# Designing an antibody Fv against a Bacillota AAA ATPase

The target was an AAA ATPase from Bacillota, possibly a single domain of it: MRYSIQGLTLEETADYCTSRLKIAGCMNEVFTPSALTAIHTITGGILRSINNIAIASLMYSTVRKMQVVDEETVYQANIETGI

The starting Fv, with each chain numbered sequentially: VH: EVQLQESGPSLVKPSQTLSLTCSVTGDVSRPYYWSWIRKFPGNKLEYMGYILKNGSTNYHPSLKSRISITRDTSKNQYYLQLNSVTTEDTATYYCASGVSSVWGAGTTVTVSS VL: DIVLTQSPATLSVTPGDSVSLSCRASQSVYQVLHWYQQKSHESPRLLIKYTSETMSGIPSRFSGSGSGTDFTLSINSVETEDFGMYFCQQRLAYPYTFGGGTKLEIK

Predicted starting complex, target first:
Amino acid sequence: MRYSIQGLTLEETADYCTSRLKIAGCMNEVFTPSALTAIHTITGGILRSINNIAIASLMYSTVRKMQVVDEETVYQANIETGI
Amino acid sequence: EVQLQESGPSLVKPSQTLSLTCSVTGDVSRPYYWSWIRKFPGNKLEYMGYILKNGSTNYHPSLKSRISITRDTSKNQYYLQLNSVTTEDTATYYCASGVSSVWGAGTTVTVSS
Amino acid sequence: DIVLTQSPATLSVTPGDSVSLSCRASQSVYQVLHWYQQKSHESPRLLIKYTSETMSGIPSRFSGSGSGTDFTLSINSVETEDFGMYFCQQRLAYPYTFGGGTKLEIK
């Protein structure tokens, strides 16, 4: 419940995204600090939105064969998901 | 595709505020953010900061105390204010969209007494 | 701040020569390195993003390579329209920074 009213903080958003990488087995990929800030700014810390953007961002970086999700990848993912 | 055009004064006195406008036409809903970049004499480029669709901003740390980027979405205009300018702020100022894939024509600002 | 060092500062060539422009980062930027061209009296134009992704409309003679800290922009068979300034940019971390540029000029 706490997530749906006020959303995660930037630090909590960062921790959530890092945890999702570990669960998915994506040990070679990282979100840059600017990407995490972008995710938090776009989503306001709302968990469903964070999850949608993070997953879409990882898909774009994987197609691009990159080790990192950068800020621009997050913005591109946001455009495609319509958040 | 979008098109960008900078406008504002070409001469500003030291200690004054530099104010520039970026006017955007074309597919204005597509870019997620707009940025300001300047090119100093000697071809040094500096990424000054940007403003997102939702109004959030991010600024170069060295400029944070005197820069403001704002917008008027009804006019598709984006604004740069730089307070307390010095001769070191003499540069050509550009606005840009996206991964800086589209740049305005640039406007040269001289800071001089 | 991540510093990008471009070399050489000036490269004088004859049309038809093939050239390589270097950009070295003070720390790894992974693949988040972009290249811009600025011809005289024009605004910068994005040529290549993410090290090697050539933008639509850029001639195939331009290519990019590298990773981490060492990056190269290659131009196979330089044409007269290619002369101008070339800048690299990293967008891995704030503040985003540019290299000092390489001037490509006619010999």

All structures and outcomes here are predictions, and none has been checked by experiment.

## Design 1

L:A93S was computed to be neutral. (L: and H: mark the binder's light and heavy chains; unprefixed residues belong to the target.) Neither alanine nor serine made steady target contact at this CDR-L3 position, so the added hydroxyl had no apparent partner. The starting Fv remained the baseline.

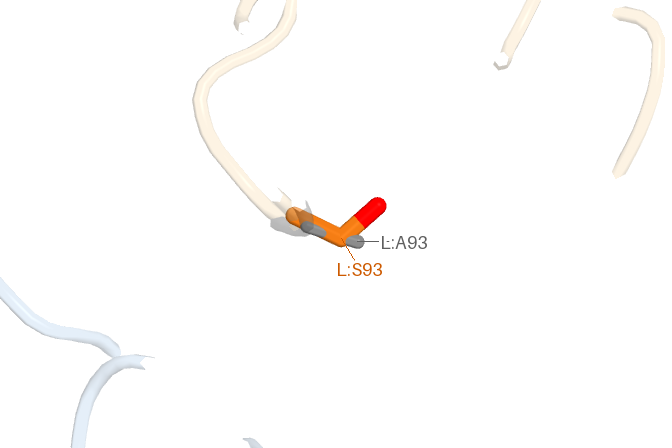
L:A93S, with no target residue close enough to draw; close-ups show old side chains in gray, new ones in orange and target residues in blue. In every panel, a dashed line is a polar contact in that particular model; the description keeps to bonds found in a majority of the models.

## Design 2

Together, H:Y32F, H:L52K, H:V99I and L:Y50E were computed to be strongly unfavorable. The variant had no reliable binding pose, leaving only the old contacts to reason from. H:Y32 had hydrogen-bonded to N78, H:L52 had rested against T41 and Y75, and H:V99 against E72. In CDR-L2, L:Y50 had packed on R64, M66 and D70 and hydrogen-bonded to D70. A glutamate there might repel D70, though no single mutation could be blamed.

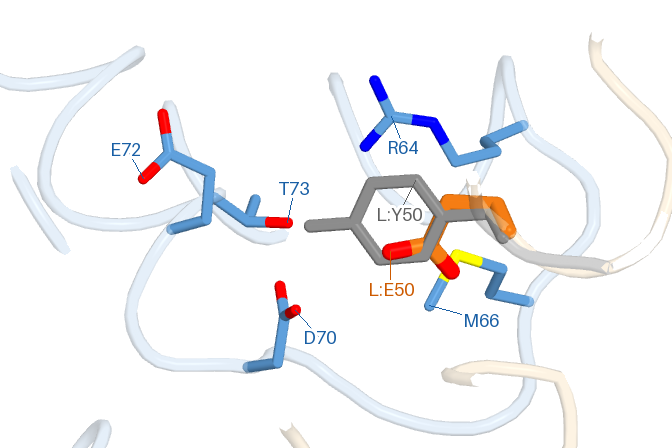
L:Y50E laid onto the baseline pose, with R64, M66, D70, E72 and T73.

## Design 3

The combination of H:Y33K, H:L52F, L:Y30E and L:Y96I was also computed to be very unfavorable, and its placement on the target was uncertain. It removed the tyrosine hydrogen bonds from H:Y33 to E72 and from L:Y96 to E71. It also replaced the side chains lying against V68 (L:Y30) and against T41 and Y75 (H:L52). Disturbing so much at once may have been the problem.

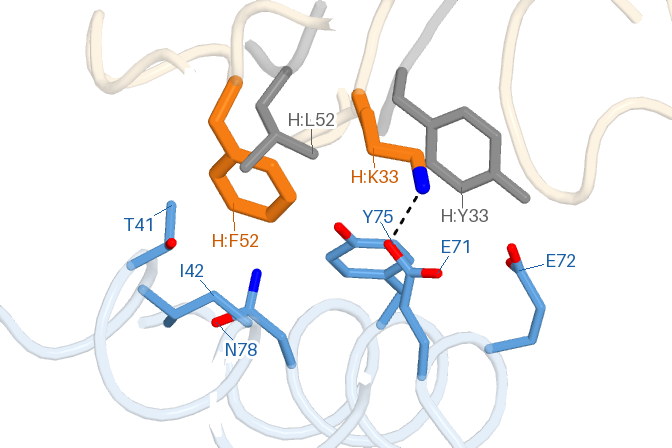
H:L52F and H:Y33K with T41, I42, E71, E72, Y75 and N78.

## Design 4

H:Y33F, H:Y50L, H:V99I and L:R91L were computed to be highly unfavorable as a set. No dependable pose emerged. H:Y33 had hydrogen-bonded to E72, H:Y50 to E71 and Y75, and L:R91 had grazed D70. Nonpolar replacements would leave these carboxylates with fewer partners, a plausible cost since burying an unpaired charge is expensive.

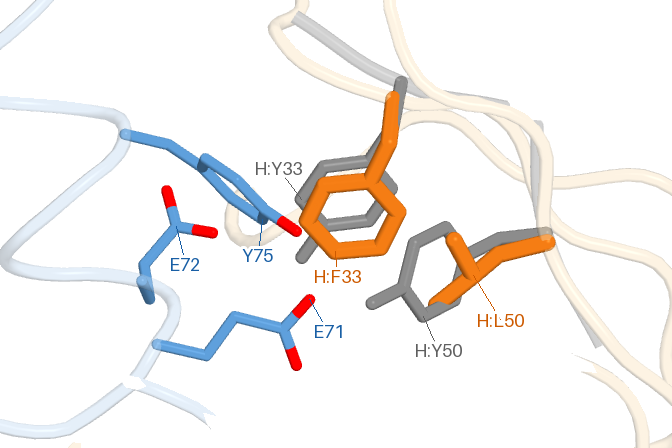
H:Y33F and H:Y50L laid onto the baseline pose, with E71, E72 and Y75.

## Design 5

A design carrying H:N54W, H:S56E, H:V99M and L:Y50E was computed to be strongly unfavorable and could not be docked with confidence. H:N54 and H:S56 had only brushed T41, and H:V99 had packed on E72. Glutamate again replaced the L:Y50 ring beside D70, but added bulk or charge in the heavy chain could equally have contributed.

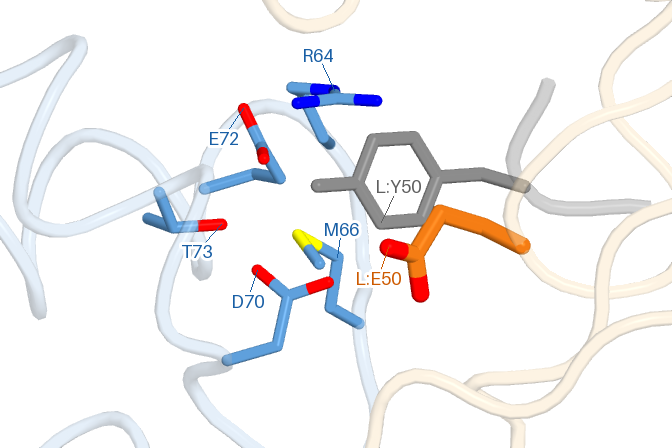
L:Y50E with R64, M66, D70, E72 and T73.

## Design 6

On its own, H:Y32R was computed to be severely unfavorable. This CDR-H1 tyrosine had packed against I42, Y75 and N78 and hydrogen-bonded to N78, whereas the arginine variant had no trustworthy pose. A flexible, charged side chain was probably a poor substitute for a ring on that uncharged patch.

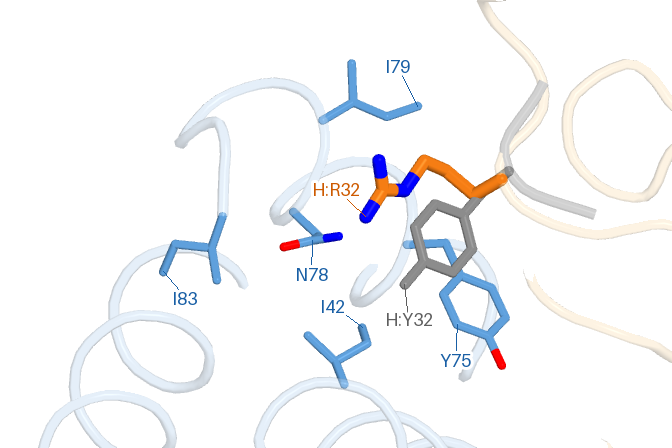
H:Y32R with I42, Y75, N78, I79 and I83.

## Design 7

L:Y30Q, L:V32N and L:L92Q together were computed to be very unfavorable. The original side chains had packed on V68, D70 and T32, respectively, and L:L92 had also made a backbone hydrogen bond to S34. Polar amides may have given up too much nonpolar contact, although no convincing pose was available to show it.

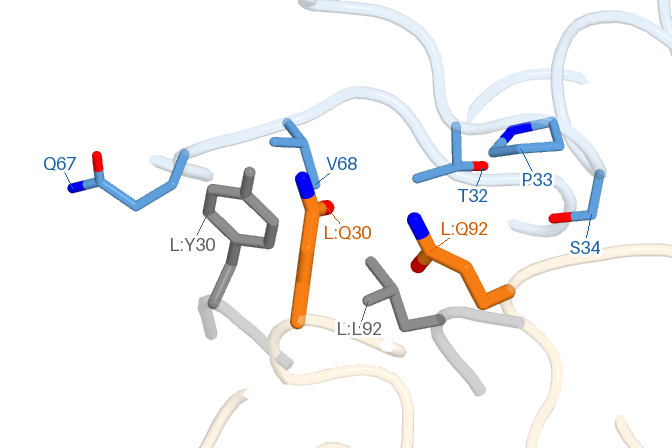
L:L92Q and L:Y30Q with T32, P33, S34, Q67 and V68.

## Design 8

H:V99T was computed to be about neutral. Valine in CDR-H3 had packed on E72, while the similarly shaped threonine only skimmed it, and H:Y32 stopped packing on N78. Those contacts seemed to matter little, and the baseline stayed unchanged.

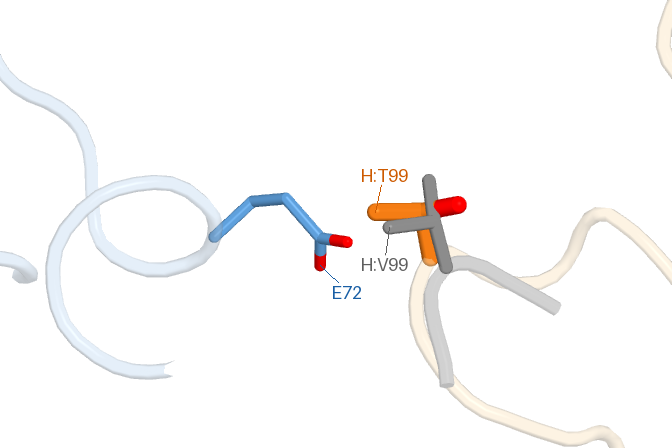
H:V99T with E72.

## Design 9

Combining H:Y32H, L:Y50E and L:R91Y was computed to be strongly unfavorable, with no reliable pose. The set shrank the ring against I42, Y75 and N78, removed the arginine near D70, and swapped a hydrogen-bond donor to D70 for an acid. Every design containing L:Y50E fared badly, consistent with charge repulsion, but that mutation was never tested alone.

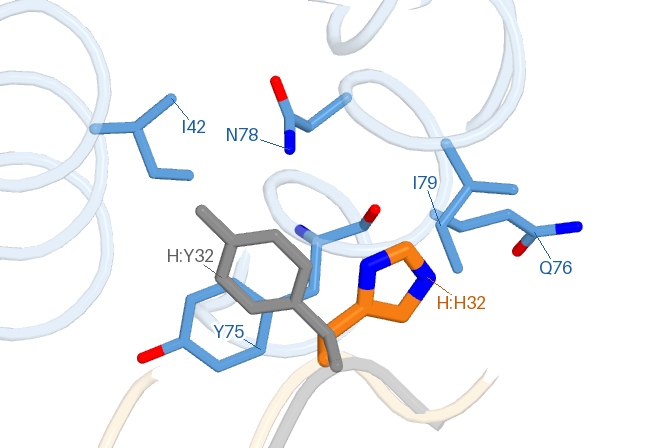
H:Y32H laid onto the baseline pose, with I42, Y75, Q76, N78 and I79.

## Design 10

H:Y33R, H:L52F, L:Q31N and L:L92Y were computed to be favorable together, and became the new baseline. H:R33 traded the tyrosine's hydrogen bond to E72 for a salt bridge with E71 while still packing on Y75. H:F52 lay against I42 and Y75 instead of T41 and Y75, and L:N31 shifted from M66 to Q67. L:Y92 extended its packing from T32 to P33 and added a backbone-to-backbone hydrogen bond with S34.

Meanwhile, H:Y32 lost I42 and N78 and hydrogen-bonded to E72. Charge pairing and broader aromatic packing probably helped, but the credit could not be divided. H:L52F had also been in design 3, a reminder that a poor combination says little about each member.

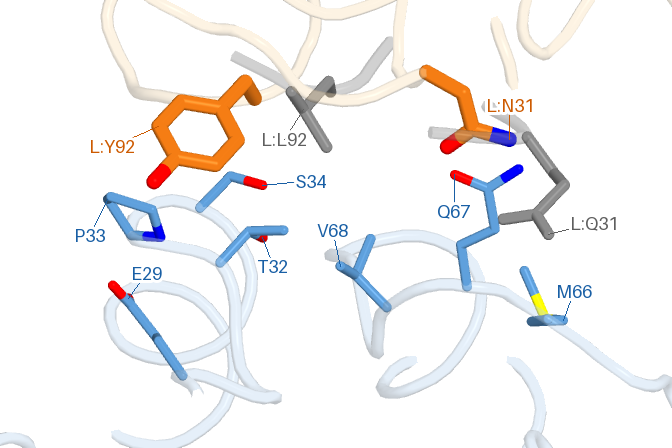
L:L92Y and L:Q31N with E29, T32, P33, S34, M66, Q67 and V68.

## Design 11

The single mutation H:Y50R was computed to be favorable and was carried forward. In CDR-H2, the tyrosine's hydrogen bond and packing with E71 gave way to a salt bridge, suggesting that this acidic site preferred a charged donor.

The interface also adjusted elsewhere. Hydrogen bonds appeared from the H:R30 backbone to Y75, from H:N54 to the I42 backbone and from H:N58 to T41. Packing was lost between H:F52 and Y75, L:N31 and Q67, and L:Y50 and M66, so the salt bridge may not explain everything.

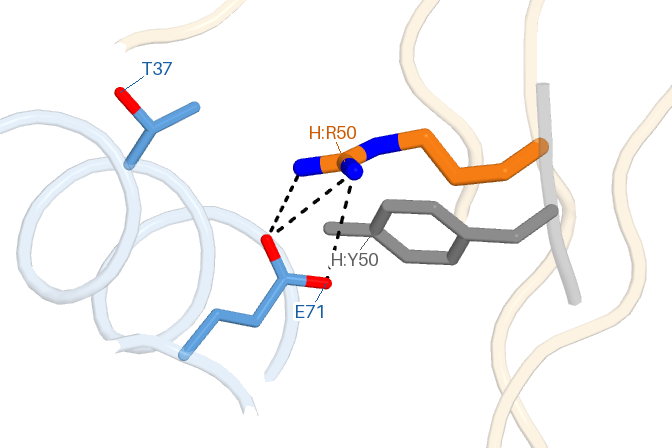
H:Y50R with T37 and E71.

## Design 12

Tried on this baseline, L:A93S was again computed to be neutral and was not kept. The position now packed on P33, but either small side chain made that contact.

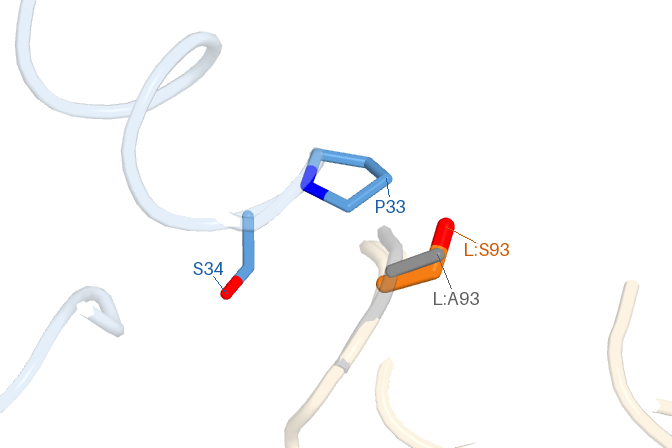
L:A93S with P33 and S34.

## Design 13

H:V28T, H:S56A and L:Y96L were computed to be neutral overall, leaving the baseline in place. H:V28 and its replacement had no steady target contact. H:A56 still packed on T41 but lost serine's hydrogen bond to its backbone, and L:L96 lost the hydrogen bond to E71. Contacts with Y75 were reshuffled within CDR-H1. With H:R50 pairing with E71, the L:Y96 hydroxyl may have been dispensable.

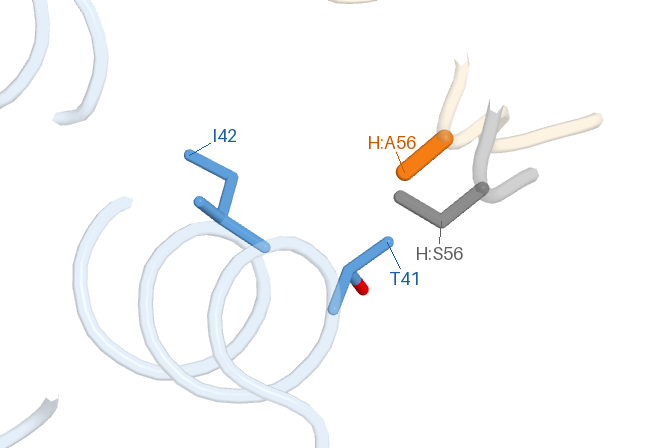
H:S56A with T41 and I42.

## Design 14

As a group, H:N58I, L:Y30R and L:A93S were computed to be favorable, giving a new baseline. H:I58 gave up a hydrogen bond to T41 but packed on both T37 and T41, whose methyl groups suit a nonpolar neighbor. L:R30 kept the tyrosine's contact with V68, lost V30, and reached E29 through a salt bridge and a hydrogen bond to its backbone. L:S93 still packed on P33.

Elsewhere, H:R33 packed on Y75, H:K53 on G82 and L:N31 on Q67, while H:R30 and H:Y32 lost contacts with Y75. Since L:A93S had been neutral alone, the other two mutations were the likelier contributors.

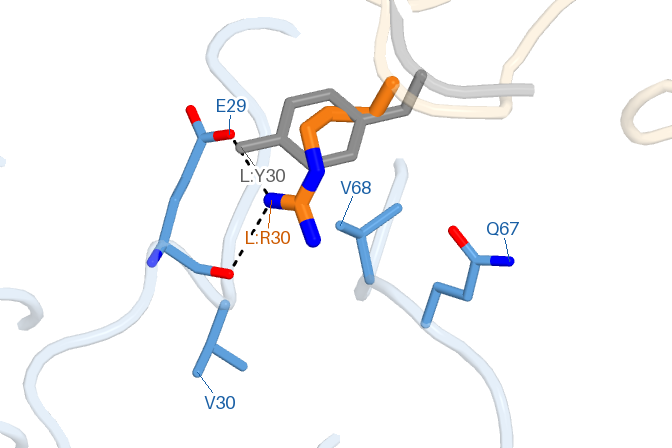
L:Y30R with E29, V30, Q67 and V68.

## Design 15

H:R50Y, H:S56T, H:V99T and L:V32W were computed to be highly unfavorable, and the pose became uncertain. Reverting H:R50 removed its salt bridge to E71, and tryptophan may have crowded D70 where L:V32 had packed. The threonine substitutions, near T41 and I42 (H:S56T) and E72 (H:V99T), were milder, and the latter had been tolerated earlier.

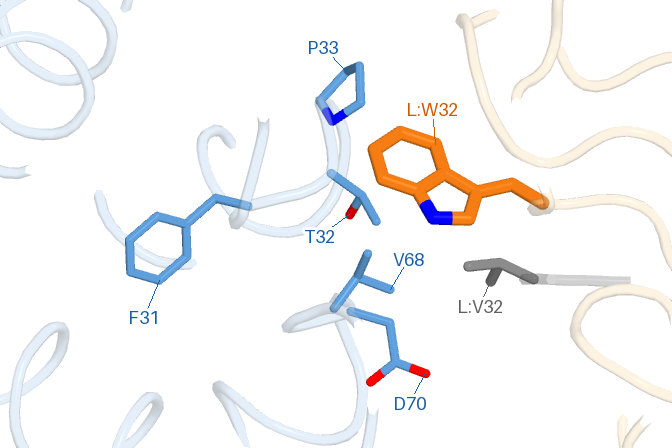
L:V32W with F31, T32, P33, V68 and D70.

## Design 16

H:N54V was computed to be essentially neutral and was not adopted. Asparagine's hydrogen bond to the I42 backbone gave way to glancing contacts with I42, G82 and I83. H:S56 gained a hydrogen bond to the T41 backbone, which may have compensated.

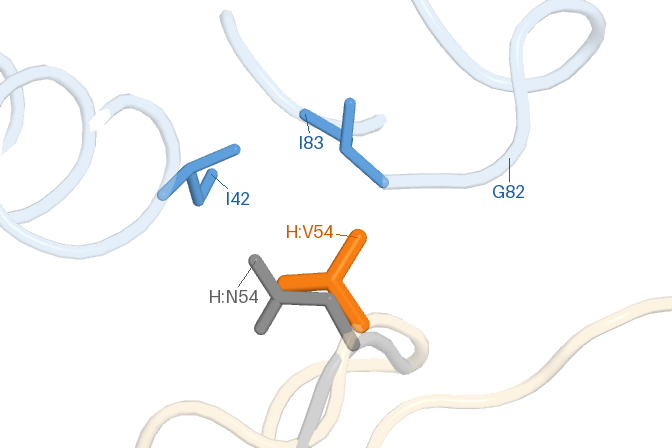
H:N54V with I42, G82 and I83.

## Design 17

The conservative L:R91K was computed to be neutral, so arginine stayed. Both residues hydrogen-bonded to S34 through their backbone, which probably explained the indifference to this swap.

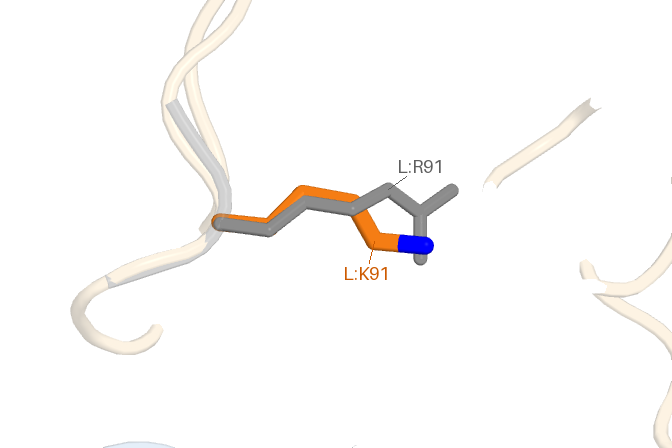
L:R91K, with no target residue close enough to draw.

## The final design and what the predictions favor

Design 14 was the best overall, with a confidently predicted interface computed to be far more favorable than the starting one. It carried H:Y33R, H:Y50R, H:L52F, H:N58I, L:Y30R, L:Q31N, L:L92Y and L:A93S.

Its sequence was: VH: EVQLQESGPSLVKPSQTLSLTCSVTGDVSRPYRWSWIRKFPGNKLEYMGRIFKNGSTIYHPSLKSRISITRDTSKNQYYLQLNSVTTEDTATYYCASGVSSVWGAGTTVTVSS VL: DIVLTQSPATLSVTPGDSVSLSCRASQSVRNVLHWYQQKSHESPRLLIKYTSETMSGIPSRFSGSGSGTDFTLSINSVETEDFGMYFCQQRYSYPYTFGGGTKLEIK

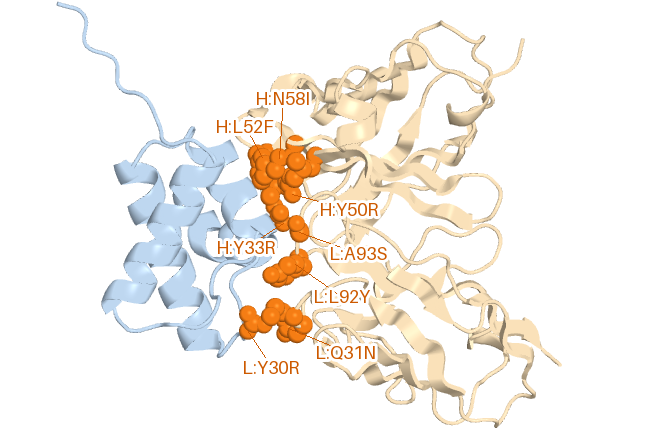
The final complex, with the target in pale blue, the binder in pale orange and side chains that differ from the start as orange spheres.

The predictions favored arginines facing the target's glutamates. In the final model, H:R50 paired with E71, H:R33 with E72 and L:R30 with E29, though only H:Y50R was shown to help alone. Tyrosine donors completed the acidic site, with L:Y50 at D70 and L:Y94 and L:Y96 at E71.

Uncharged surfaces suited aromatic or branched nonpolar side chains: H:F52 on A38, T41 and I42, H:I58 on T37 and T41, and L:Y92 on T32 and P33, with its backbone bonded to S34. Modest changes were tolerated at H:N54, H:V99, L:R91 and L:A93.

The clearest mutation to avoid was H:Y32R, which in the starting pose put a charge against I42 and Y75. More tentatively, since the evidence came from combinations, the predictions argued against an acid or a very bulky ring beside D70, and against stripping several donors from E71 and E72 at once.